Design review of a nanobody against a Rhodomicrobium DUF2141 protein

The starting design is a 124-residue nanobody (VHH) that sits on a largely hydrophobic patch of loops on its target, a DUF2141 domain-containing protein from Rhodomicrobium. All structures here are predicted, and every binding outcome is computed from them rather than measured.

Target sequence: MSVRILPAAAAAFLGCGLASAAAAADLTIAIDGLRSDKGEVKLCVFSAETSNKAAFPDCVTGRPVKQGSAVIRGGKVVVTYSSLKPGVYAVASIHDENGDGKLGTNLVGIPTEGIGVSNNPTLFGKPDFAKSAFEIAGNTRIAITAKYFF

Starting design: QVQLVESVGGLVQPGDSLRLSCAASGPTFSIILIAWFRQVPGKEREFVSHIFASGSTEYADSVEGRFTISRDSAKRTVYLQMNTLAPEDTAAYYCAAFTPKPDSSNPFDWAASWGQGTLVTVSS

A model of the two together, with the target as the first chain:
Amino acid sequence: MSVRILPAAAAAFLGCGLASAAAAADLTIAIDGLRSDKGEVKLCVFSAETSNKAAFPDCVTGRPVKQGSAVIRGGKVVVTYSSLKPGVYAVASIHDENGDGKLGTNLVGIPTEGIGVSNNPTLFGKPDFAKSAFEIAGNTRIAITAKYFF
Amino acid sequence: QVQLVESVGGLVQPGDSLRLSCAASGPTFSIILIAWFRQVPGKEREFVSHIFASGSTEYADSVEGRFTISRDSAKRTVYLQMNTLAPEDTAAYYCAAFTPKPDSSNPFDWAASWGQGTLVTVSS
């Protein structure tokens, strides 16, 4: 018995519960150019929709949608994050050689640890979210090359 | 305060080479990078190349393969070797040193010190 048409009540369910959800996507982040296997890489994934873009690349105030750390093998890291909605994202990472969870600096404030940013933009101070941004439409792989200021 | 002195530029023919230098003085150990920019009158200053304290380099697409940035740490000098020069390379060339801002906890909050600029003219 599948032909019960309720003329008024059926309209209330129209459209919102039957929209095909955009498929959740995997993001694989490959980082190379790490100068040693010492310590670990800390990564943060920022969503243009839900993260604080103005705070990019700060993982504390930037409200990233994914974050974590990864073990370095042969100067390389590969990390996969799942359950990302289609959209625009940026990734920031640091090579935390000393294990303090922060970008290391010398006594005058020059960064001494490695940084990797999606799209590998030219680094003139703070990485620009817009230049770091890439689209996730389905399962996506990005490649980052670590850079060292000191 | 870091101060920068650029070499004299020049007038050259298409296909010629020219080497610019940028000598740094003051607290040079605080320099994160030294960059070259260029400016054609009536246009915005554009990036040419930079070199980090680590020795890593980056280039604008328009000069990659023709220009080489290098440094001599003993002389506190950065060089821009410009090969295969074309009329489109005619500009005022500026070096700039980027240092941490003194009252900022943000390691990416940098200040720039600029040289006075030097003119390079490539005949058309």

Numbering runs sequentially along each chain and follows no antibody scheme. The target's Phe124 is surrounded by binder residues Leu33, Phe37, Phe47, His50, Phe98 and Trp110. CDR2 lies along the target's C-terminus, where binder Ala53 and Ser54 form backbone hydrogen bonds with Phe149 and binder Glu58 makes a salt bridge with Lys147. In CDR3, Phe108 reaches the target's Leu103, Ile115 and Gly125 to Pro127.

The first variant, W110A, is expected to hurt. This CDR3 tryptophan rests against the target's Phe124, Gly125 and Phe149, bridging two segments of the site. With alanine there is no reliable binding pose, probably because a methyl group cannot span that space.

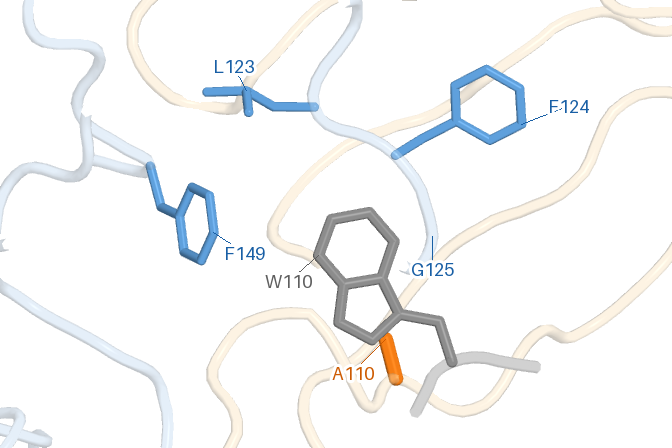
W110A beside target Phe124, Gly125 and Phe149, with the old side chain in gray, the new one in orange and target residues in blue. In every panel, a dashed line is a polar contact in that particular model; some don't hold up in repeat predictions, and the text doesn't count them.

With L33T, computed binding goes down. Leu33 in CDR1 touches the target's Phe124, and the threonine variant cannot be placed with confidence. A shorter, more polar side chain likely covers that ring less well.

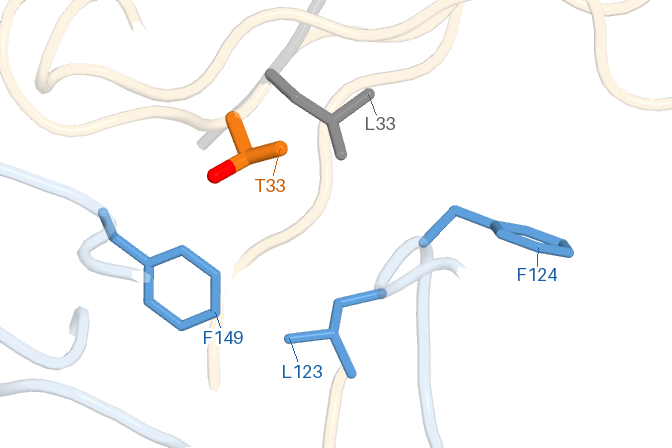
L33T near target Leu123, Phe124 and Phe149.

S54P is expected to hurt. Ser54 in CDR2 hydrogen-bonds to the backbone of target Tyr148 and pairs its own backbone with that of Phe149. Proline has neither a hydroxyl nor a backbone NH and restricts the loop's shape, any of which could explain why the pose becomes uncertain.

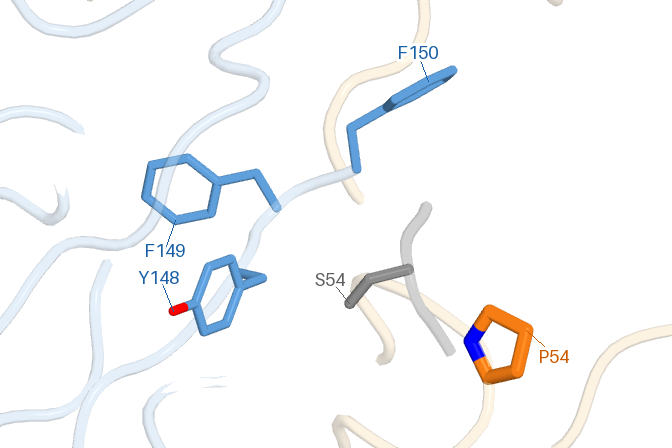
S54P laid onto the earlier design's pose, with target Tyr148, Phe149 and Phe150.

Computed binding falls with W110F. No dependable pose emerges to replace the tryptophan's contacts with target Phe124, Gly125 and Phe149. An aromatic ring alone appears insufficient, suggesting that the breadth of the indole matters.

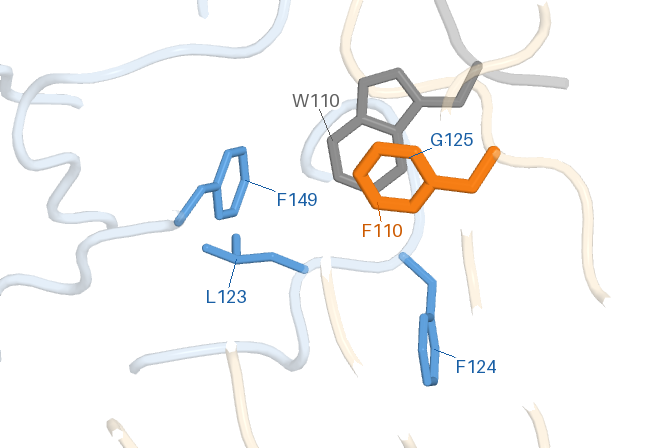
W110F with target Phe124, Gly125 and Phe149.

P100R leaves computed binding about level. Pro100 in CDR3 lies against the target's Gly109 and Ile110, while arginine keeps the Ile110 contact and hydrogen-bonds to the backbone of Val108. Elsewhere, binder Glu58 gains a hydrogen bond to the backbone of target Leu123, but binder Phe29, Phe47 and Phe108 each lose some packing. The gains and losses may cancel, and the change is not kept.

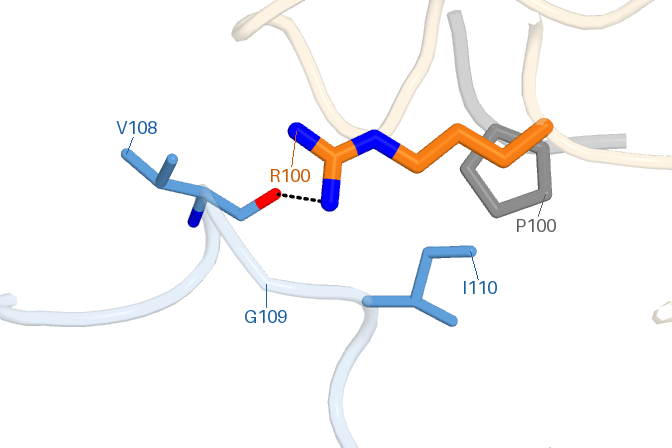
P100R beside target Val108, Gly109 and Ile110.

F52D is expected to hurt. Phe52 in CDR2 leans on the target's Phe149, and with aspartate the complex is no longer confidently modelled. A short carboxylate probably offers that ring little surface and is costly to shield from water.

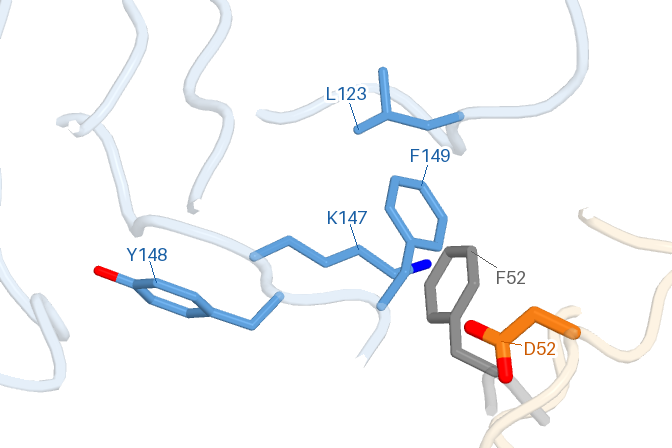
F52D near target Lys147, Tyr148 and Phe149.

For S54D, computed binding goes down. Serine's hydrogen bond to the backbone of target Tyr148 has no clear counterpart, since the variant's placement is unreliable. Aspartate's charged side chain cannot donate a hydrogen bond, so it may be a poor partner for backbone carbonyls.

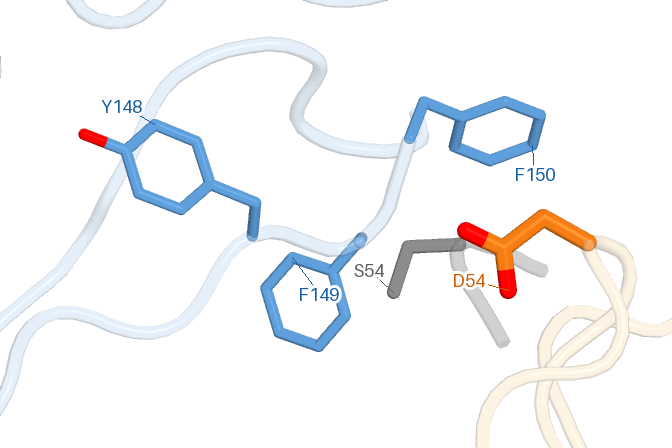
S54D alongside target Tyr148, Phe149 and Phe150.

W110N lowers computed binding. A small polar amide replaces the ring system that touches target Phe124 and Phe149, leaving no convincing pose. Together with the alanine and phenylalanine results, this points to a need for a large hydrophobic surface.

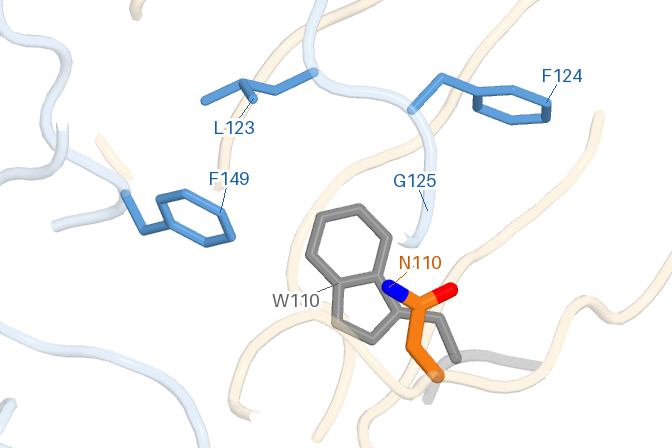
W110N near target Phe124, Gly125 and Phe149.

The change L33N is expected to hurt. As with threonine, the pose becomes doubtful once leucine is taken from beside the target's Phe124. Both results suggest that this wall of the binder's pocket should stay nonpolar.

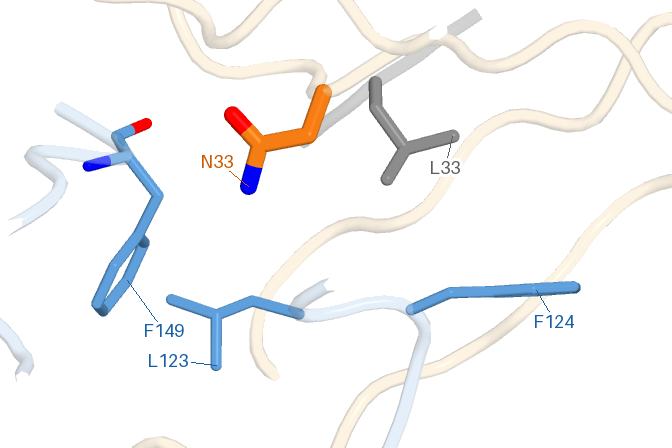
L33N with target Leu123, Phe124 and Phe149.

S54R sends computed binding down. Serine fits closely against target Tyr148, Phe149 and Phe150, whereas the arginine variant has no trustworthy placement. Its long, charged side chain may be hard to accommodate where the two backbones meet. The working design is still the starting sequence.

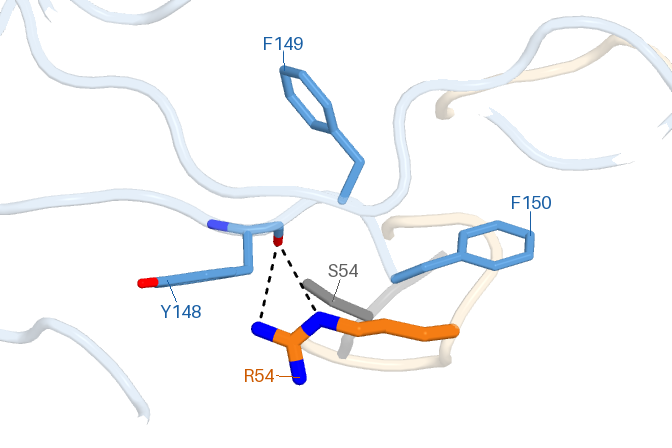
S54R beside target Tyr148, Phe149 and Phe150.

With F29M, computed binding goes up. Phe29 in CDR1 contacts the target's Val108, while methionine only grazes Phe150. Binder Glu58 gains a hydrogen bond to the backbone of target Leu123 but loses its salt bridge, and binder Phe47 and Phe108 lose contact with target Phe124 and Leu103, respectively. These contacts do not readily explain the gain. This variant becomes the working design.

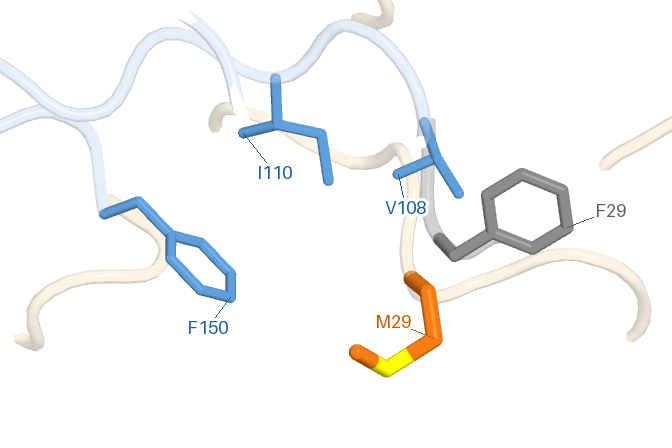
F29M with target Val108, Ile110 and Phe150.

Made on that background, S54N is expected to help. Asparagine preserves the hydrogen bonds to the backbone of target Tyr148 and Phe149, and lies against Phe149 and Phe150. Like serine, it is compact, neutral and able to donate a side-chain hydrogen bond, which plausibly separates it from proline, aspartate and arginine. Binder Phe47 regains target Phe124 and the Glu58 salt bridge returns, although CDR2 loses some other packing. The change joins F29M in the working design.

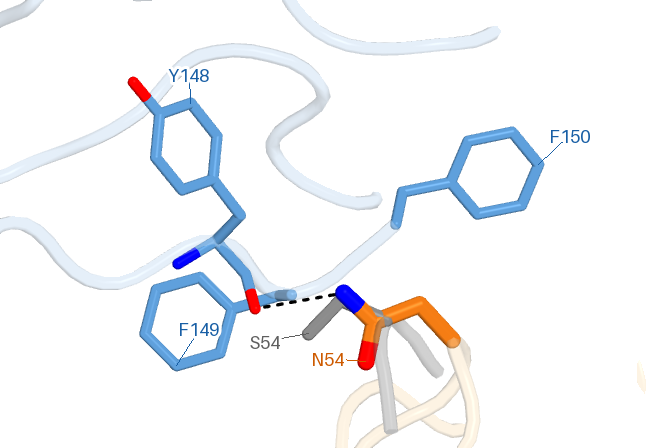
S54N alongside target Tyr148, Phe149 and Phe150.

Computed binding drops sharply with P107F. Pro107 in CDR3 sits against the target's Leu103, while phenylalanine meets Val108 and Ile115 instead. The binder's neighbouring Phe108 also loses Leu103, and its Ile32 loses target Pro111. Proline may hold CDR3 in a shape that extra hydrophobic bulk cannot make up for, and it stays in place.

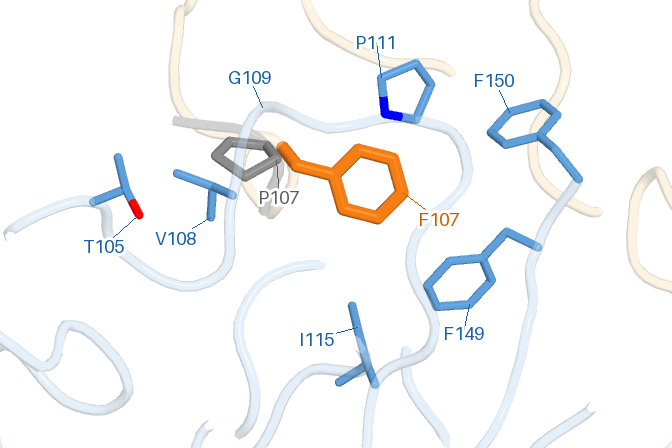
P107F among target Thr105, Val108, Pro111 and Ile115.

F52R is expected to help. Arginine retains the phenylalanine's contact with target Phe149, adds packing against Lys147 and hydrogen-bonds to the backbone of Tyr148. Its length and donor groups, both missing in aspartate, seem to outweigh the nearby positive charge of Lys147. Binder Leu33, Glu58 and Trp110 also gain contacts with target Phe149, Thr122 and Pro111, respectively, while binder His50 leaves Phe124. The working design now carries F29M/F52R/S54N.

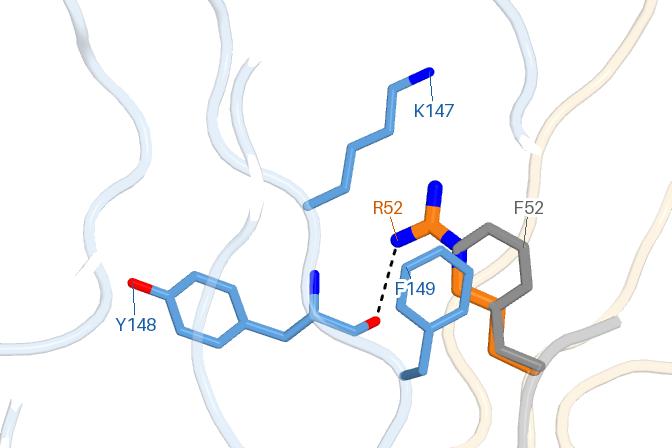
F52R near target Lys147, Tyr148 and Phe149.

A53F makes little difference to computed binding. The new ring in CDR2 reaches the target's Ile110 and Phe150, but alanine's backbone hydrogen bond with Phe149 disappears. The added packing may only repay that loss, so alanine is retained.

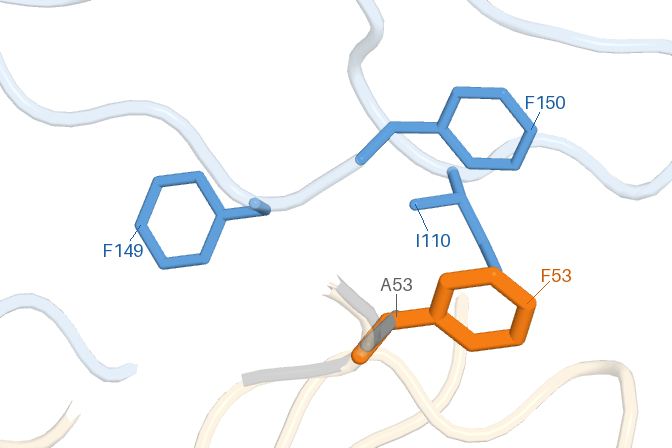
A53F with target Ile110, Phe149 and Phe150.

With M29Y, computed binding is essentially unchanged. Methionine in the working design only brushes the target's Val108 and Ile110, whereas tyrosine settles against Val108, and binder Pro100 picks up Ile110. Closer contact with Val108 apparently adds little, and methionine stays.

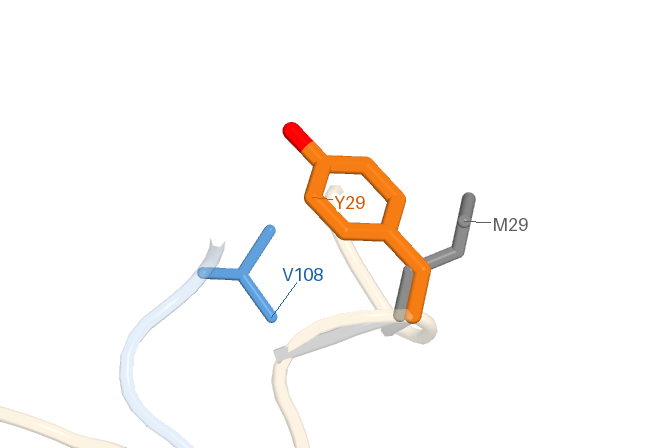
M29Y beside target Val108.

The best design overall is F29M/F52R/S54N. Its predicted binding is far better than that of the starting design, and its interface is modelled with confidence.

Final design: QVQLVESVGGLVQPGDSLRLSCAASGPTMSIILIAWFRQVPGKEREFVSHIRANGSTEYADSVEGRFTISRDSAKRTVYLQMNTLAPEDTAAYYCAAFTPKPDSSNPFDWAASWGQGTLVTVSS

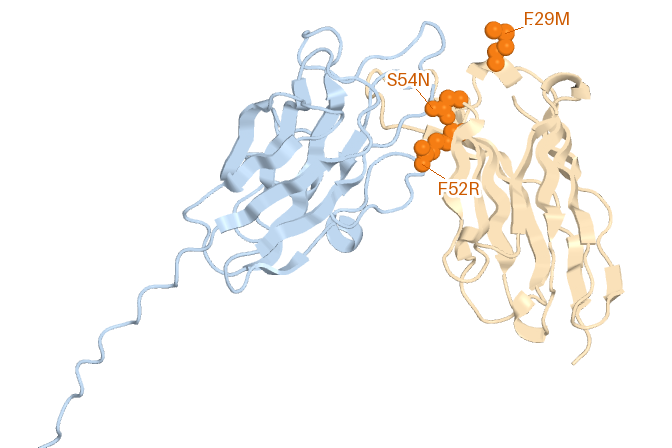
The whole final complex, with the target in pale blue, the binder in pale orange and the side chains that differ from the start as orange spheres.

The predictions favor a binder that covers the target's Phe124 and Phe149 with hydrophobic side chains. Leucine at binder position 33 and tryptophan at 110 touch both rings in the final model, and every smaller or more polar replacement tried is expected to hurt. Binder Phe37, Phe47 and Phe98 also line the Phe124 pocket, Phe108 covers the adjoining surface, and Glu58 pairs with target Lys147, though none of these is tested by a change.

Along the target's C-terminus, the predictions favor side chains that can donate hydrogen bonds to its backbone: a long arginine at binder position 52 and a compact, neutral asparagine at 54. Methionine is preferred to phenylalanine at 29, with tyrosine about equal to methionine, while arginine at 100 and phenylalanine at 53 bring no clear gain. The changes to avoid are aspartate at 52, proline or charged residues at 54 and, especially, a bulky aromatic in place of the binder's Pro107.